Researcher: A loop tryptophan is the most distinctive residue of this site on the YcfA-like protein from Planctomycetia, and our binder is a nanobody.

The target sequence is: MRDLRKILSRFDCWEDPSRGKGSHTVFFREIDGSVFSYPVPTSSHDVCSVYVTGIRKRFNLAPRDGVTDQQFYDD

The starting nanobody is: QVQLVESGGGLVQAGGSLRLSCAASGSISSLYVMGWYRQAPGKERELVAAIVLRRGSAYYADSVKGRFTISRDNAKNTVYLQMNSLKPEDTAVYYCAAWDKRLIELYWGQGTQVTVSS

How do they fit together?

Modeller: Every structure and binding effect here is computed, and none is measured. Numbering is sequential along each chain, with no antibody scheme. The target's tryptophan, W14, lies in a loop running from D12 to P17 and meets the binder's V33, V52 and W99. To one side, CDR2 covers the target's strand residues E30 and V35. To the other, CDR3 reaches a helix bearing R5, K6 and S9.

Researcher: The first trial combines V33Y in CDR1 with V52F and S57D in CDR2. What happens?

Modeller: Computed binding goes down sharply, and no reliable complex emerges. Both valines rest against the target's W14, where aromatic rings may not fit. The binder's S57 hydrogen-bonds to the target's E30, which an aspartate could repel. Any of these replacements might be responsible.

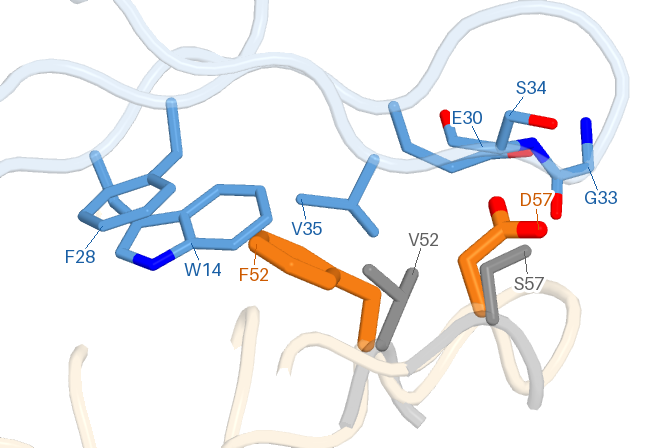
S57D and V52F, with the variant overlaid on the earlier pose, near target W14, E30 and G33; old side chains are gray, new ones orange and target residues blue. These views use one predicted model apiece and draw its polar contacts as dashes; the description keeps to bonds found in a majority of the models.

Researcher: What about I104L alone, in CDR3?

Modeller: It is predicted to be neutral. Leucine touches the target's S9 just as isoleucine does, fitting their similar size and hydrophobicity. The framework's Y37 adds a contact with the target's S18, but the starting sequence remains the working design.

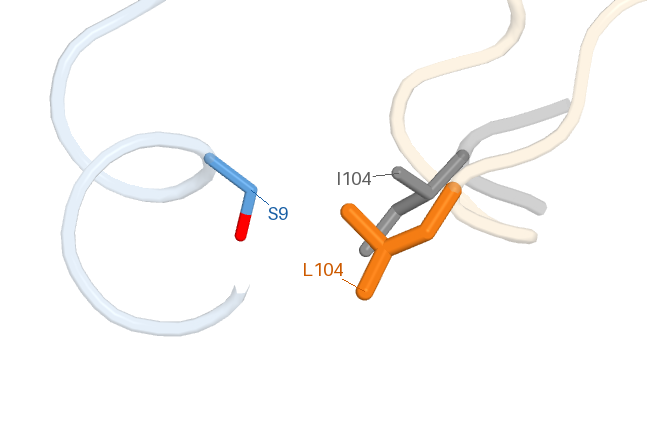
I104L beside target S9.

Researcher: And R55F in CDR2 with W99Y in CDR3?

Modeller: That variant is a far poorer predicted binder, with no dependable placement. Phenylalanine cannot reproduce R55's salt bridge to the target's E30. W99 lies against the target's W14 and hydrogen-bonds to the E15 backbone, and tyrosine offers a smaller ring with its donor elsewhere. The two effects cannot be separated.

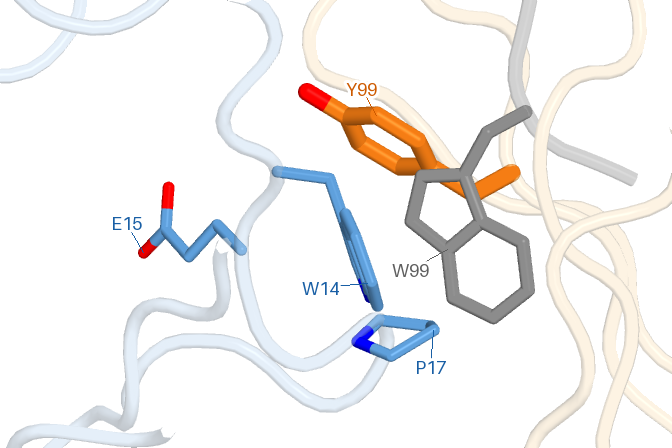
W99Y with target W14, E15 and P17.

Researcher: Suppose V33A accompanies I104L and L106F in CDR3?

Modeller: The combination is computed to be highly unfavorable, and its docking is uncertain. Alanine offers the target's W14 less surface than valine, while phenylalanine adds bulk where leucine touches the target's P17. Since I104L is neutral alone, suspicion falls mainly on the other two.

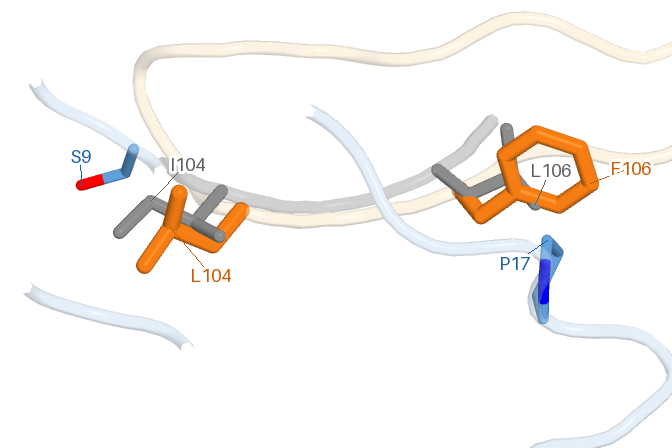
L106F and I104L with target P17 and S9.

Researcher: How do V33T, V52D and R55Q fare together?

Modeller: We expect a much weaker binder, and the prediction settles on no arrangement. Both valines beside the target's W14 turn polar, V52D puts a negative charge near the target's E30, and glutamine cannot keep the salt bridge there. Each is a plausible cost.

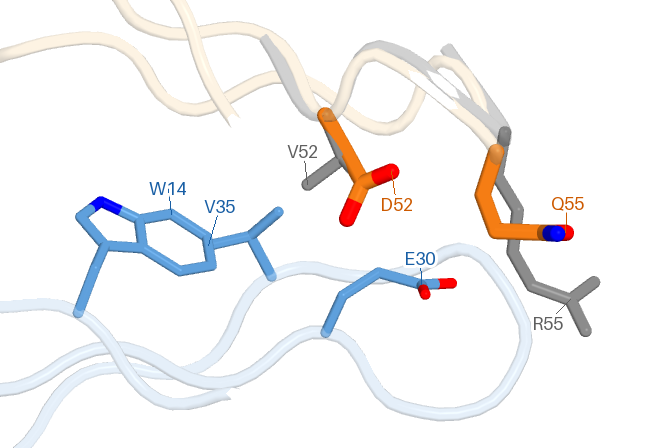
R55Q and V52D, overlaid on the earlier pose, with target W14, E30 and V35.

Researcher: What does S57D do when paired with Y59H, also in CDR2?

Modeller: The pair is predicted to be strongly deleterious, leaving the complex unresolved. In the working design, S57 hydrogen-bonds to the target's E30 and G33 backbone, and Y59 leans on the target's F28 and V35. Repulsion between aspartate and E30 is again plausible, although histidine's contribution is unknown.

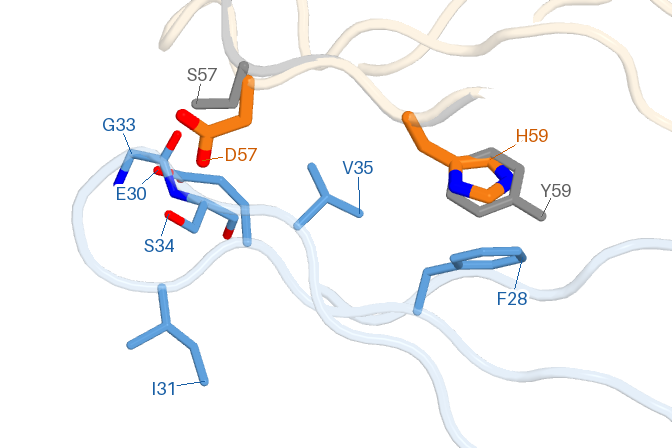
S57D and Y59H, overlaid on the earlier pose, with target F28, E30, G33 and V35.

Researcher: What about R55N with S57T?

Modeller: Computed binding goes up, and this becomes the working design. N55 trades the salt bridge for a hydrogen bond to the target's E30, while the neighboring binder residue R54 takes up the charge pairing. T57 gives up serine's hydrogen bonds but touches the target's S34 as well as E30 and G33. The gain may come from this rearrangement, which gives the acid both a neutral donor and a positive partner.

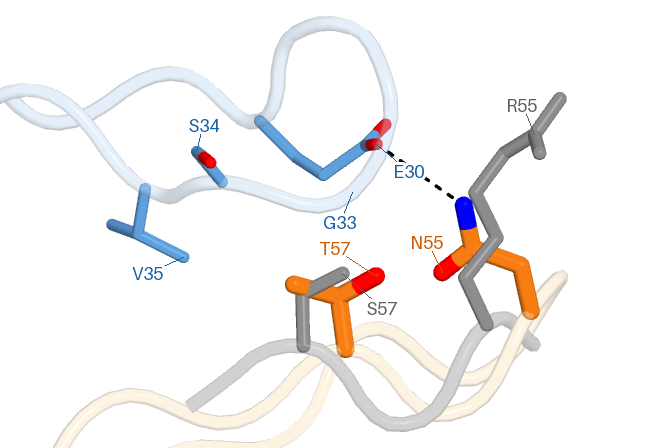
S57T and R55N with target E30, G33 and S34.

Researcher: The next trial has Y32H in CDR1, Y59D in CDR2 and L106Y in CDR3. How does it compare?

Modeller: It is a better predicted binder, so all three carry forward. H32 hydrogen-bonds to the target's D12 backbone, where tyrosine used C13, and now touches W14. Y106 keeps leucine's contact with the target's P17 and adds a hydrogen bond to the E15 backbone. D59 retains the target's V35 but loses F28.

Elsewhere, the binder's W99 gains contact with E15 and a bond to the C13 backbone, and the backbone of its I104 bonds to the target's R5. The framework's Y37 and L47 release the target's D16. A closer grip on the loop backbone may outweigh those losses, though no single replacement can take the credit.

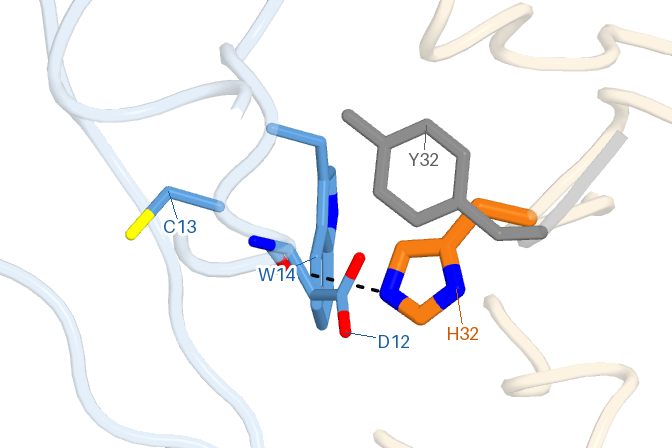
Y32H with target D12, C13 and W14.

Researcher: And Y106N by itself?

Modeller: That is computed to be very unfavorable, with no trustworthy bound structure. Tyrosine both covers the target's P17 and reaches the E15 backbone. Asparagine can also donate a hydrogen bond, but it is shorter and has no ring to lay against proline. Polarity alone seems insufficient here.

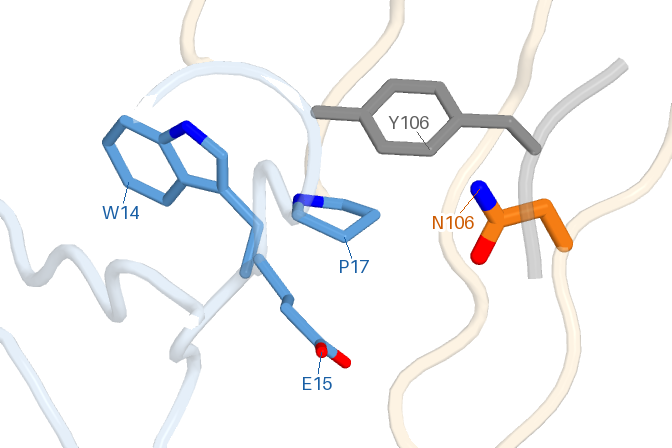
Y106N with target W14, E15 and P17.

Researcher: What comes of V52L, D59N and I104F?

Modeller: Together they give a much poorer predicted binder. L52 and N59 keep their predecessors' partners, but F104 touches only the target's S9, losing K6 and R5, hydrogen bond included. The binder's H32 and K101 lose their polar links to the target's D12, and its T57 leaves S34. A rigid ring may sit badly against the helix, though the other replacements could contribute.

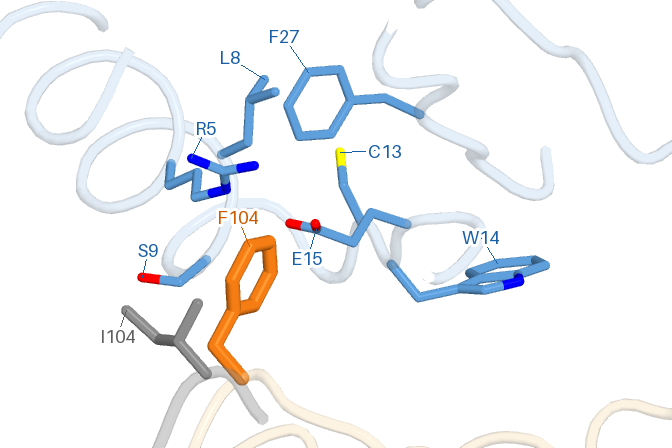
I104F with target R5, S9, W14 and E15.

Researcher: What does I104L do in the present working design?

Modeller: Here it is predicted to be beneficial, and it is kept. Leucine preserves the contacts with the target's R5, K6 and S9 and the backbone hydrogen bond to R5. The binder's W99 loses its bond to the C13 backbone, so the contacts do not explain the gain. The same replacement was neutral when this position touched only S9, which suggests that leucine's shape matters once more of the helix is engaged.

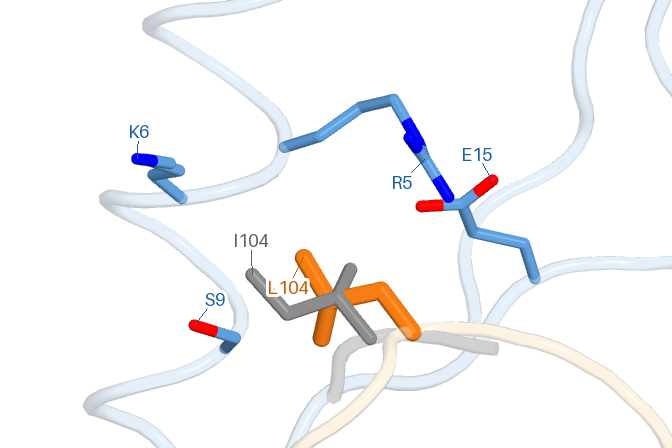
I104L with target R5, K6 and S9.

Researcher: How about V33T, D59G and L104F?

Modeller: Computed binding goes down steeply, and the nanobody cannot be placed with confidence. Threonine brings a hydroxyl next to the target's W14, glycine removes the side chain touching the target's V35, and phenylalanine enlarges the residue facing the helix. V33T and F104 have each appeared in another poor variant, but never alone.

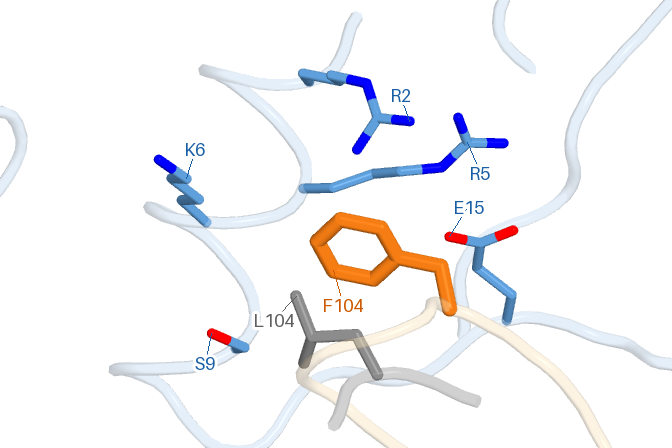
L104F with target R5, K6 and S9.

Researcher: And H32I, T57R and W99H?

Modeller: This set is expected to be a far weaker binder, without a credible binding geometry. Isoleucine has no side-chain donor for the target's D12 backbone, and histidine covers less of W14 and E15 than tryptophan can. Arginine might complement the target's E30, but is much longer than the threonine nestled by G33 and S34.

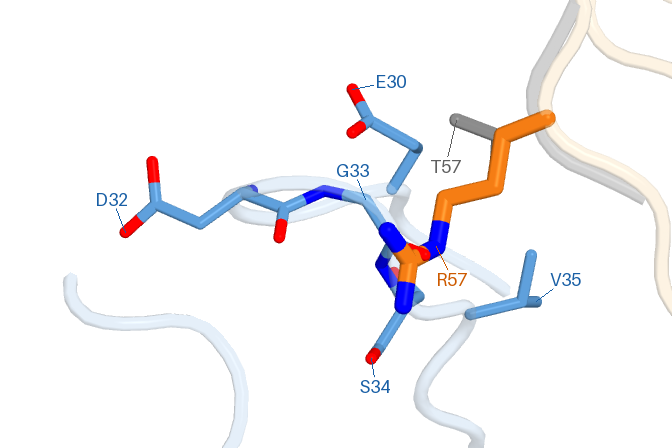
T57R, overlaid on the earlier pose, with target E30, G33 and S34.

Researcher: What follows from N55Y, D59W and W99Q?

Modeller: They are predicted to be severely deleterious. The binder shifts, and Y55 only grazes the target's E30, where asparagine made a hydrogen bond. W59 reaches the target's F28 alongside V35, Q99 touches W14 and bonds to the E15 backbone, and the framework regains D16. However, the binder's L104 loses R5 and its Y106 loses the bond to E15. The new contacts apparently cannot make up for those given up.

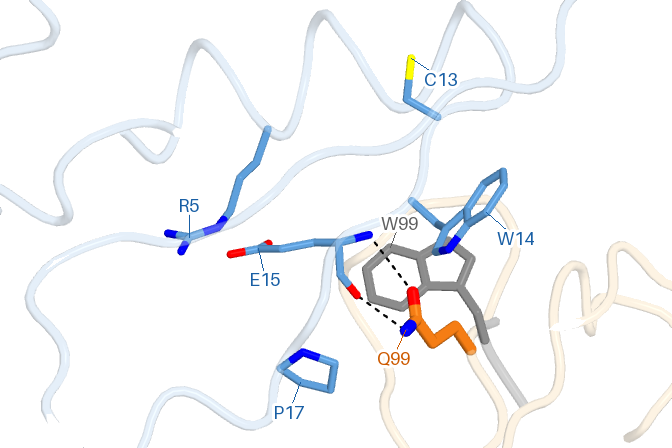
W99Q with target W14, E15 and P17.

Researcher: What about V33W with L104G?

Modeller: The result is computed to be strongly unfavorable, and the bound arrangement is unclear. Tryptophan may crowd the target's W14 where valine fits. Glycine strips away the side chain lying along the target's R5, K6 and S9, and could loosen CDR3. Either might suffice.

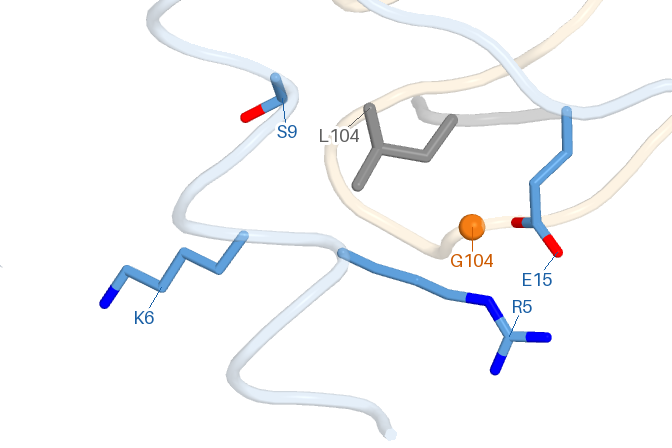
L104G with target R5, K6 and S9.

Researcher: And T57N with L104I?

Modeller: Computed binding goes down a long way. N57 gains a hydrogen bond to the target's E30 but loses S34. I104 still touches the helix, though without the backbone bond to R5, and the binder's W99 recovers its bond to C13. The return to isoleucine probably costs something, given the earlier comparison, but these modest contact changes do not account for so large a drop.

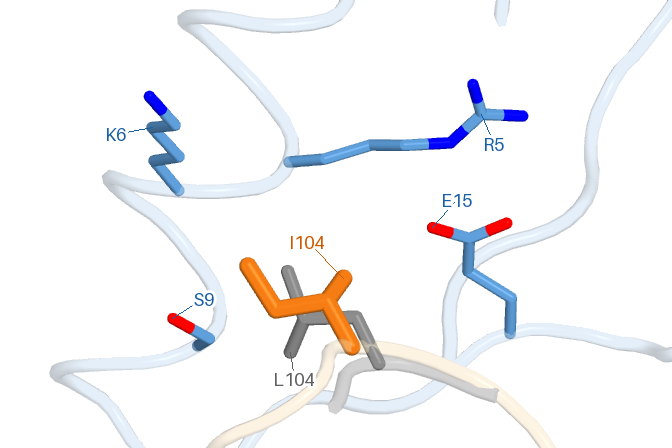
L104I with target R5, K6 and S9.

Researcher: How do H32Y, R54Y and Y106F fare?

Modeller: That variant is expected to be a much weaker binder. Y32 still touches the target's D12 and W14 but lacks histidine's backbone bond. Y54 offers the target's E30 a hydrogen bond in place of a salt bridge. F106 stays against E15 and P17, with no hydroxyl to bond to the backbone. The binder's W99 also loses E15 and its L104 loses R5, while Y37 gains S18. Retaining ring contacts seems not to offset the lost polar ones.

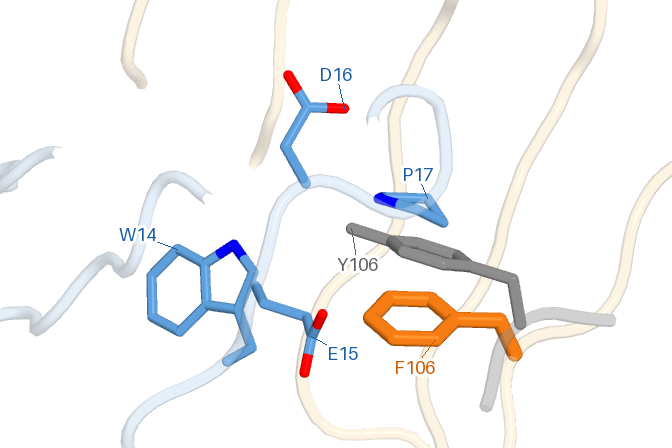
Y106F with target E15 and P17.

Researcher: Which design comes out best overall?

Modeller: The one carrying Y32H, R55N, S57T, Y59D, I104L and L106Y. It is a far better predicted binder than the start, with a confidently modelled interface.

Its sequence is: QVQLVESGGGLVQAGGSLRLSCAASGSISSLHVMGWYRQAPGKERELVAAIVLRNGTADYADSVKGRFTISRDNAKNTVYLQMNSLKPEDTAVYYCAAWDKRLLEYYWGQGTQVTVSS

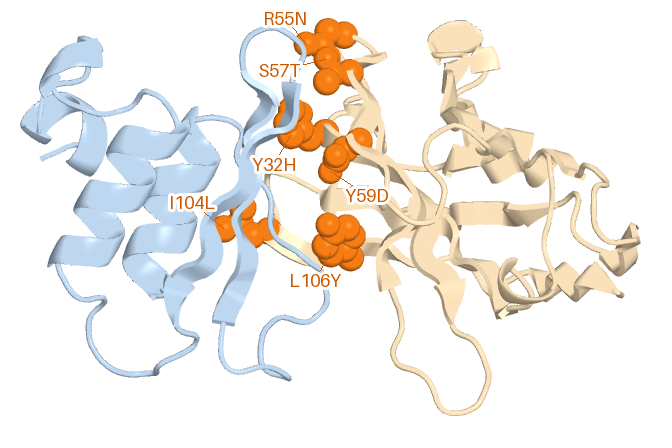
The final complex, with the target pale blue, the binder pale orange and side chains that differ from the start as orange spheres.

Researcher: So what does this target want from a binder?

Modeller: The predictions favor surrounding the target's W14 with compact valines at binder positions 33 and 52 and tryptophan at 99. They favor side chains that can reach the loop's backbone: histidine at 32 for D12, and tyrosine at 106 for E15, with its ring against P17. Around the target's E30, they favor a positive R54, a neutral donor at 55 and a small threonine at 57, while position 59 touches V35 without needing a ring. Along the helix, leucine at 104 is preferred.

They disfavor shrinking Y106 to asparagine. Less certainly, because these changes come only in combinations, they argue against resizing the valines or making them polar, replacing W99, placing acids at 52 or 57 beside E30, and putting phenylalanine or glycine at 104.